The target is an endonuclease, an enzyme that cuts within a nucleic acid strand. The site considered here combines helical surface with a stretch of strand and nearby loops.

Target sequence: MFTNFYIYITTNQYRTTVYIGVTNDIQRRISQHYFDSENSKISFARRYNCYDLVYYEGFQYATDAIAREKQLKRWSRQKKNQLIETVNPTWESLNNEVF

The binder was a nanobody with the starting sequence: QLQLQESGPGLVKPSETLSLTCTVSGGSISLPGYWWGWIRQPPGKGLEWIGHIHYEGLAFYNPSLENRVTISVDTSKNQFSLKLSSVTAADTAVYYCARHPATNLPRGNFDVRGQGTLVTVSS

Folding the sequences together gives this model.
Amino acid sequence: MFTNFYIYITTNQYRTTVYIGVTNDIQRRISQHYFDSENSKISFARRYNCYDLVYYEGFQYATDAIAREKQLKRWSRQKKNQLIETVNPTWESLNNEVF
Amino acid sequence: QLQLQESGPGLVKPSETLSLTCTVSGGSISLPGYWWGWIRQPPGKGLEWIGHIHYEGLAFYNPSLENRVTISVDTSKNQFSLKLSSVTAADTAVYYCARHPATNLPRGNFDVRGQGTLVTVSS
């Protein structure tokens, strides 16, 4: 079984805002967040400086990843925190895990 | 200490539905960061992932079994269940329930597993 899609959660340096996304290439997506500075691209991650990966889940199928993303986006911030803290209780940047 | 225990009939007739329950004790099933899953091991073969469910009811299944499998959760009883319909001899296996951290899907990685229960499909 192959992992082809990810949902991920990024946050800013103060951990006050989170961004939830879906990608088929988490390494490229996280790299783009860090180097996406002067390209005139507008995204939630850039607007709120959410460049630190703190959580991700892998999926074989896009439809499963999208279903999970929709579930997570309906959650309160407190429930999202509980999810992140299950495996990353200190909210450390996980960017090195995907490079 | 978290424990998972499989229960259900050990013998199922061909074409009928295999039905198992996993009872979770020593901890709650209602954990946002975990999935509750079923895996099986046919005689002489490796482990095969069947599917898993979040306590809120979102479930994902192995595509090879998807049309025959249903996983359900009952948070009030701290249990989750497997139904596999239209069984044949190929479904004879040791069945395990397990807990998966959500961050490691779909690798079939688990951090707690039940002892397993043999289910034989016999004509």

Residues are numbered sequentially along each chain, without an antibody numbering scheme. In the starting complex, the binder's CDR1 loop lay against target Arg68, Trp75 and Thr86. CDR2 followed the helix bearing target Asp64, Ala67 and Gln71 and reached Trp75 and Lys79, while CDR3 met the strand around target Tyr55 and Glu57. All structures and outcomes described here were computed, and none has been tested in the laboratory. Each trial made one replacement in the working design, meaning the best design up to that point.

Trial 1 made the replacement E56Q in CDR2. Binder Glu56 formed hydrogen bonds to target Gln71 and Trp75, rested against that tryptophan, and made a salt bridge with Lys79. The predicted interface after E56Q was far less stable, and the variant could not be placed reliably on the target. Glutamine has nearly the shape of glutamate but is neutral, which suggests that the charged carboxylate mattered.

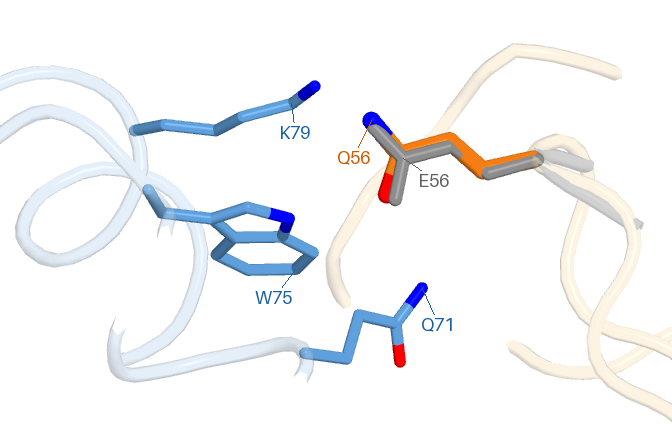
E56Q laid onto the working design's pose near target Gln71, Trp75 and Lys79, with the old side chain in gray, the new one in orange and target residues in blue. Only one of the repeated predictions is pictured each time, with dashes for its possible hydrogen bonds; the text follows the consensus of the predictions, so the two can differ.

Trial 2 introduced P32T in CDR1, where the proline lay against target Trp75. This replacement had a roughly neutral influence on predicted binding and was not kept. Thr32 retained the Trp75 contact, touched target Gln82 and Leu83, and formed a hydrogen bond to Gln82. The added contacts may only have repaid the cost of taking a hydroxyl group out of water.

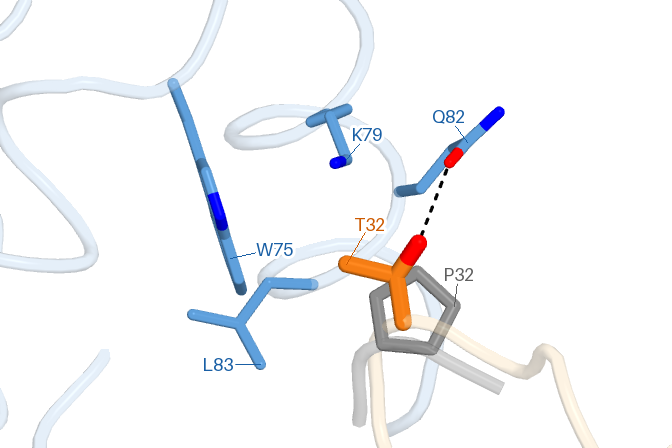
P32T with target Trp75, Lys79, Gln82 and Leu83.

Trial 3 tested E56M, exchanging the glutamate that engaged target Gln71, Trp75 and Lys79 for methionine. Once it was introduced, the nanobody was predicted to be a much weaker binder, and no dependable bound arrangement emerged. Methionine is long and flexible, but it probably could not satisfy the polar groups surrounding this position.

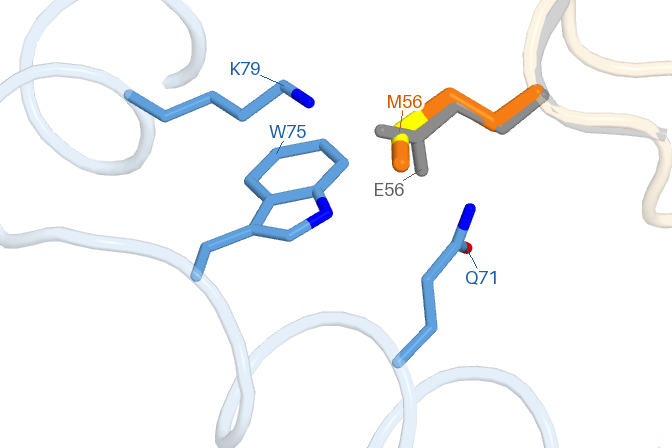
E56M superimposed on the working design's pose, beside target Gln71, Trp75 and Lys79.

In trial 4, Y55W replaced the binder's own Tyr55, a CDR2 residue hydrogen-bonded to target Lys79. The expectation from modelling was that Y55W greatly weakened binding. The complex was too uncertain to show new contacts. Tryptophan lacks the tyrosine hydroxyl and has a broader ring system, so either lost polar chemistry or added bulk could have been responsible.

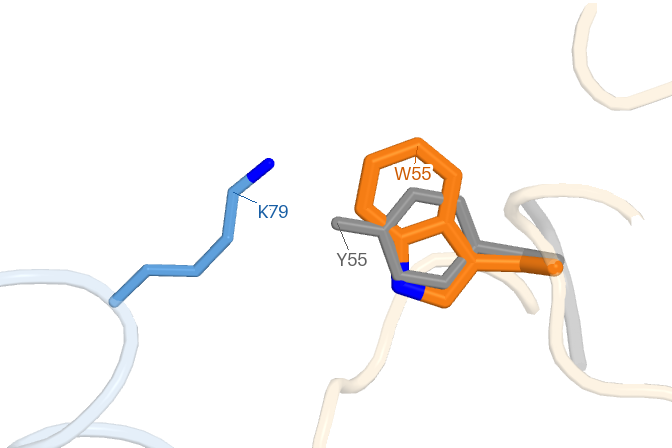
Binder replacement Y55W beside target Lys79.

Trial 5 used E56D to shorten the acidic side chain facing target Gln71, Trp75 and Lys79 by one methylene group. With E56D in place, predicted binding stayed about level, and the working design retained glutamate. Asp56 kept both hydrogen bonds and leaned on Gln71 instead of Trp75, but lost the salt bridge. Close pairing with Lys79 therefore seemed dispensable. What aspartate shares with glutamate, and glutamine and methionine lack, is a carboxylate, which accepts hydrogen bonds strongly and can attract a lysine from farther away.

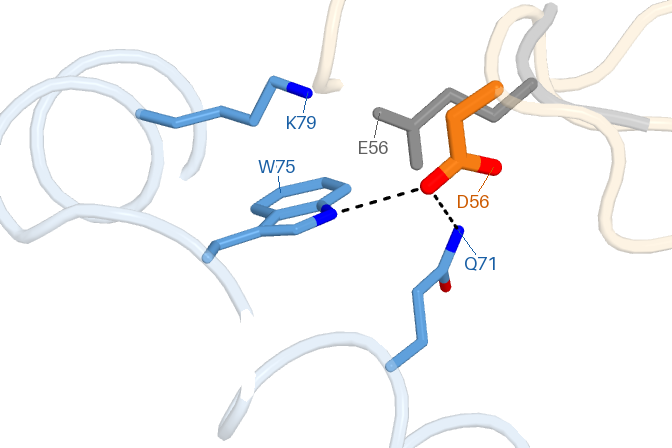
E56D among target Gln71, Trp75 and Lys79.

Trial 6 made H54F in CDR2, where the histidine rested against target Trp75. Incorporating H54F was predicted to reduce affinity sharply, and the binder's position became uncertain. An aromatic ring alone was apparently insufficient. Phenylalanine is somewhat larger than histidine and has no ring nitrogens to offer polar neighbours such as target Gln71.

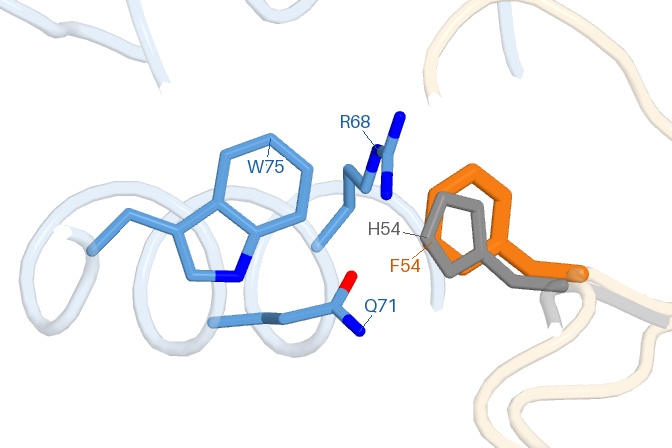
H54F with target Arg68, Gln71 and Trp75.

Trial 7 replaced the same histidine, the neighbour of target Trp75, through H54L. The modelled interface after this replacement was much less stable, with no trustworthy geometry to inspect. Since leucine is smaller than phenylalanine, excess bulk was unlikely to explain both results. The position more plausibly needed histidine's combination of a flat ring and polarity.

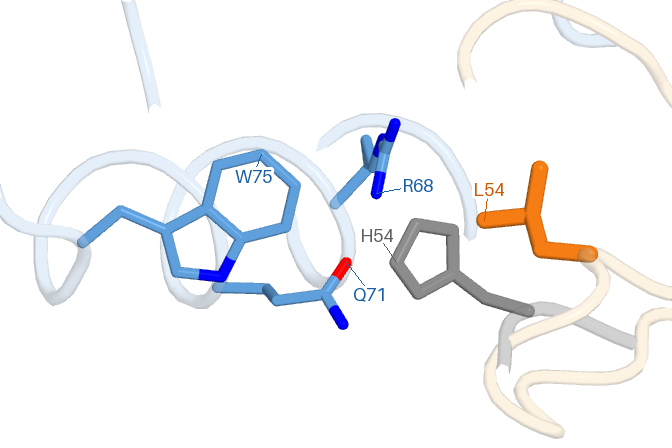
H54L with target Arg68, Gln71 and Trp75.

Trial 8 moved to CDR3 with P106D. The proline had been in contact with target Thr3 and Gly58. In the prediction, P106D neither favored nor disfavored binding appreciably, so proline stayed. Asp106 lay against target Met1 and formed a hydrogen bond to Thr3, apparently trading one modest set of interactions for another of similar value.

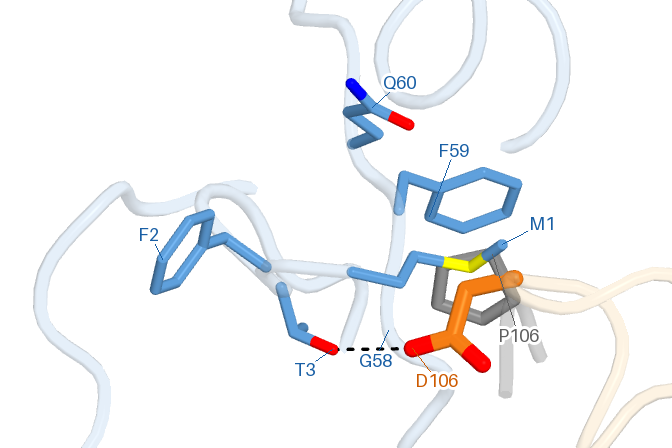
P106D near target Met1, Thr3, Gly58 and their neighbours.

Trial 9 introduced L58N in CDR2. Binder Leu58 sat against Ala67, Arg68 and Gln71 on a target helix. Once asparagine was introduced, the design became a far weaker binder in the calculation and had no well-defined place on the target. Arginine and glutamine have polar tips, but their carbon stems can join an alanine to form a nonpolar patch. The more polar asparagine was probably a poor cover for it.

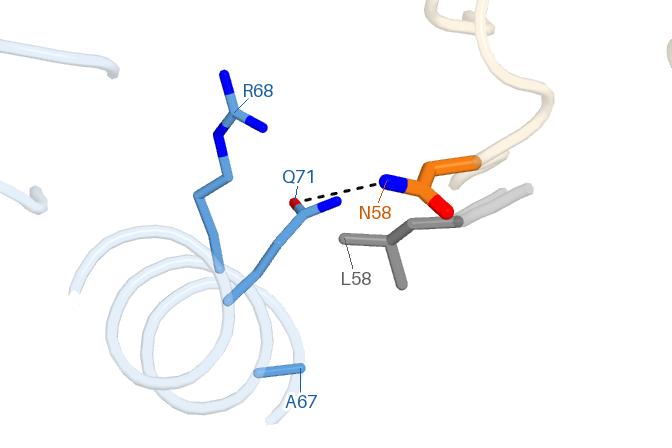
L58N facing target Ala67, Arg68 and Gln71.

In trial 10, F60K replaced a CDR2 phenylalanine that lay against target Phe59 and Asp64. The computed result was that F60K weakened binding, a clear loss though smaller than that of L58N. Lysine could in principle pair with Asp64, but no reliable structure supported such a pairing. Removing the ring's broad packing surface was the likely cost.

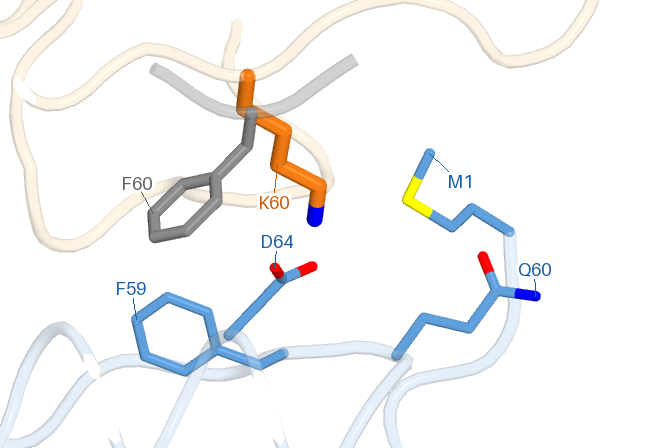
F60K with target Met1, Phe59, Gln60 and Asp64.

Trial 11 made G33I in CDR1, where glycine only grazed target Leu83 and Thr86. With G33I in place, computed binding remained about the same, and glycine was retained. Ile33 settled against target Leu83, Thr86 and Val87, while binder Tyr34 lost its contact with Thr86. The new packing may have been offset by that loss or by strain in the loop.

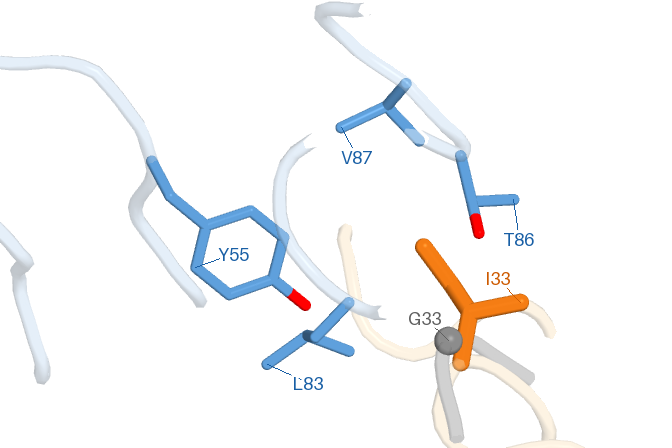
G33I with target Tyr55, Leu83, Thr86 and Val87.

Trial 12 tried the isomeric side chain, G33L, at the same glycine skirting target Leu83 and Thr86. Incorporating leucine was expected to reduce affinity severely, and no convincing complex was obtained. The contacts did not explain the contrast with isoleucine. One possibility is that leucine, which branches farther from the backbone, put its bulk where there was too little room.

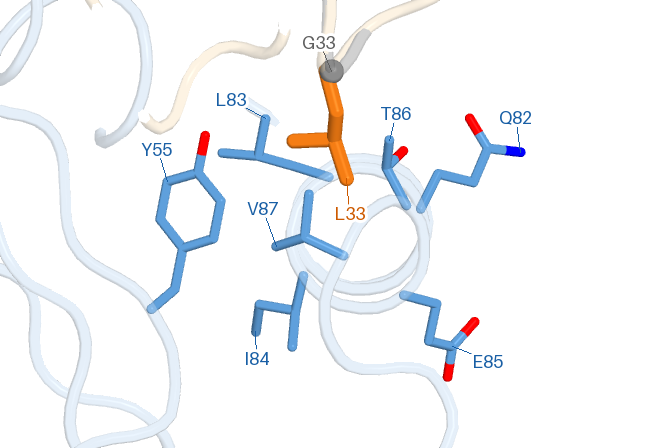
G33L laid onto the working design's pose, near target Tyr55 and the segment from Gln82 to Val87.

Trial 13 tested L58H at the leucine covering target Ala67, Arg68 and Gln71. The interface after L58H was predicted to be far less stable, and its arrangement was left in doubt. Histidine and asparagine differ in shape but are both polar, so together they supported the inference that this patch preferred an aliphatic partner.

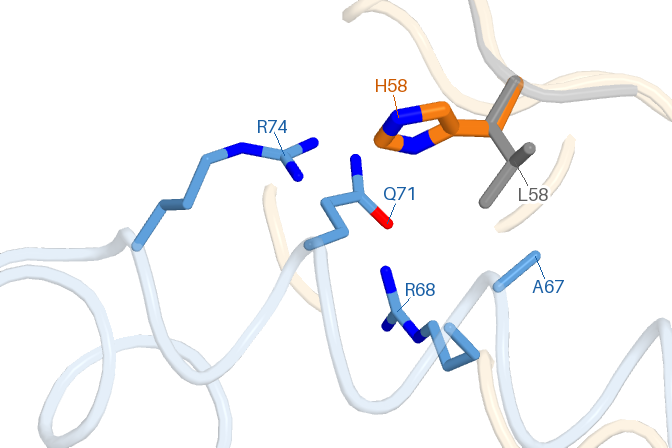
L58H overlaid on the working design's pose, with target Ala67, Arg68, Gln71 and Arg74.

Trial 14 introduced P32R at the proline adjoining target Trp75. This replacement strongly disfavored modelled binding, leaving no credible set of contacts. Arginine may have been too long for a space that accepted threonine, and it would also have brought positive charge near target Lys79 and Lys80.

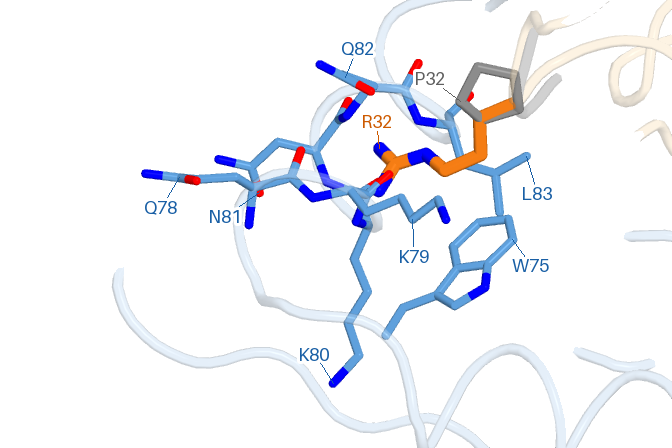
P32R laid onto the working design's pose, near target Trp75 and the segment from Gln78 to Leu83.

Trial 15 made P32I, again replacing the proline that touched target Trp75. Once P32I was introduced, the nanobody became a tighter predicted binder, and this variant was carried forward as the working design. Ile32 lay against target Trp75, Lys79 and Gln82, although binder Tyr34 lost its contact with target Thr86. Isoleucine branches close to the backbone as threonine does, but it is wholly nonpolar. It probably covered the tryptophan and the neighbouring carbon stems without burying a hydroxyl or adding a charge.

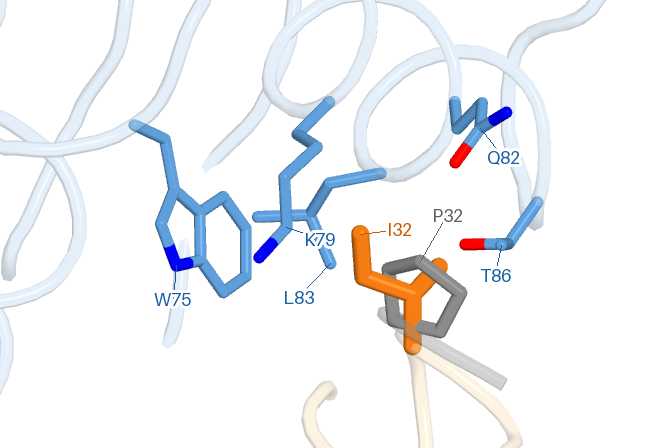
P32I with target Trp75, Lys79, Gln82, Leu83 and Thr86.

Trial 16 repeated E56M, now in the presence of Ile32. Binder Glu56 still made its hydrogen bonds to target Gln71 and Trp75 and its salt bridge to Lys79. The prediction was again that methionine greatly weakened binding, and the binder could not be positioned with assurance. The added packing nearby evidently did not make up for the missing carboxylate.

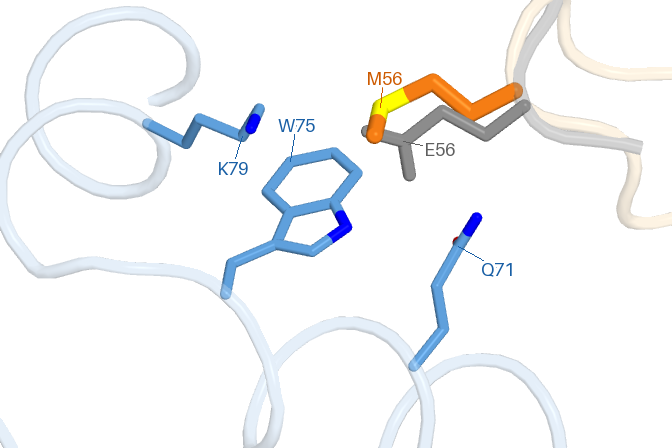
E56M beside target Gln71, Trp75 and Lys79.

Trial 17 introduced A102L in CDR3. In the working design, this alanine made only glancing contact with target Tyr55, Glu57 and Arg68. With A102L in place, predicted binding fell steeply, and no settled binding mode was found. Light contact need not imply spare room: leucine may have crowded these residues or shielded the two charged ones from water.

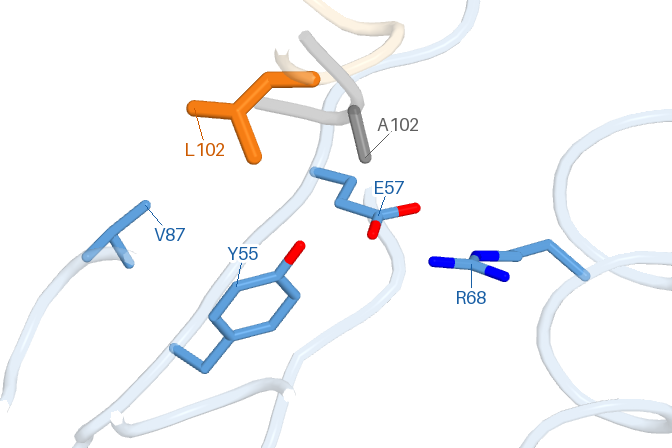
A102L with target Tyr55, Glu57, Arg68 and Val87.

Trial 18 made P101L at the adjacent CDR3 position, where proline had no consistent contact with the target. Incorporating P101L boosted predicted affinity, and it joined P32I in the working design. Leu101 reached target Val87, and farther along the loop binder Arg107 came to rest against target Met1. The benefit may have come from the new nonpolar contact, from an adjustment of the loop once proline was removed, or from both.

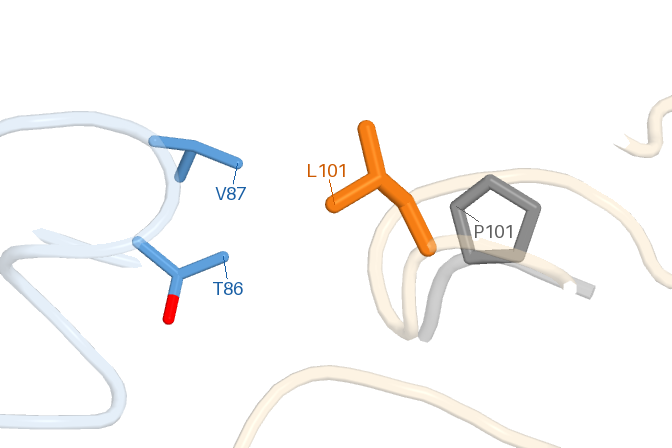
P101L beside target Thr86 and Val87.

Trial 19 tested G33Y at the glycine that still brushed target Leu83 and Thr86. The computed interface after G33Y was far less stable, and the replacement was rejected. Tyr33 itself contacted target Tyr55, Leu83, Thr86 and Val87. However, binder Leu101 and Thr103 both lost contact with target Val87, and binder Leu58 parted from target Arg68. The large ring seems to have gained its place by displacing other parts of the interface.

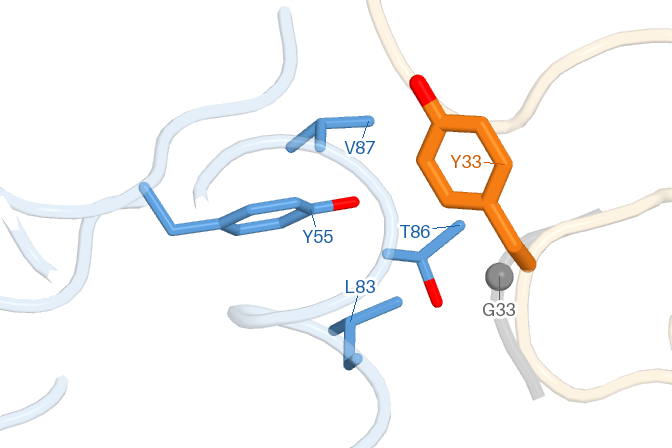
G33Y with target Tyr55, Leu83, Thr86 and Val87.

The best design overall carried P32I and P101L. It was predicted to bind far better than the starting nanobody, although confidence in its modelled interface was only moderate.

Final sequence: QLQLQESGPGLVKPSETLSLTCTVSGGSISLIGYWWGWIRQPPGKGLEWIGHIHYEGLAFYNPSLENRVTISVDTSKNQFSLKLSSVTAADTAVYYCARHLATNLPRGNFDVRGQGTLVTVSS

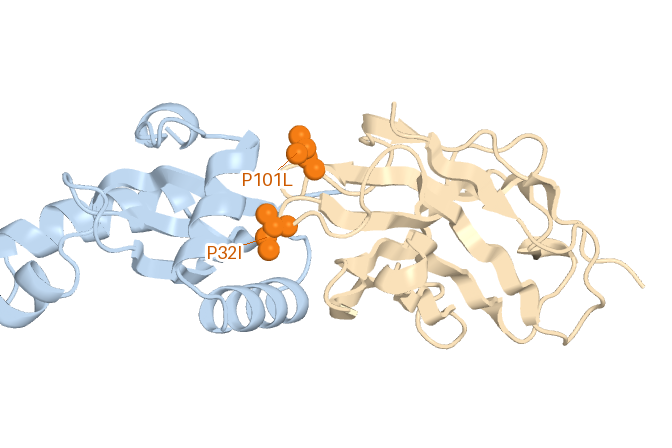
The whole final complex, with the target in pale blue, the binder in pale orange and the side chains changed by P32I and P101L as orange spheres.

For this target, the predictions favor a polar centre in CDR2 with nonpolar packing on either side. Binder position 56 needs a carboxylate, from glutamate or aspartate, directed at target Gln71 and Trp75. Binder His54 is best retained, and in the final model it both touched Trp75 and formed a hydrogen bond to Gln71. Along the target helix from Asp64 to Gln71, the preferred partners are the binder's aliphatic Leu58 and aromatic Phe60. Tyrosine is favored over tryptophan at binder position 55, although its hydrogen bond was absent from the final model.

Around this centre, the predictions favor branched nonpolar side chains: isoleucine at binder position 32, against target Trp75, Lys79 and Gln82, and leucine at position 101, which shares target Val87 with binder Thr103. They disfavor neutral residues at binder position 56, nonpolar ones at 54, polar ones at 58, and positive charge at 32 or 60. Positions 33 and 102 are best left small, since isoleucine at 33 brought no predicted gain, while leucine or tyrosine there, or leucine at 102, brought large predicted losses.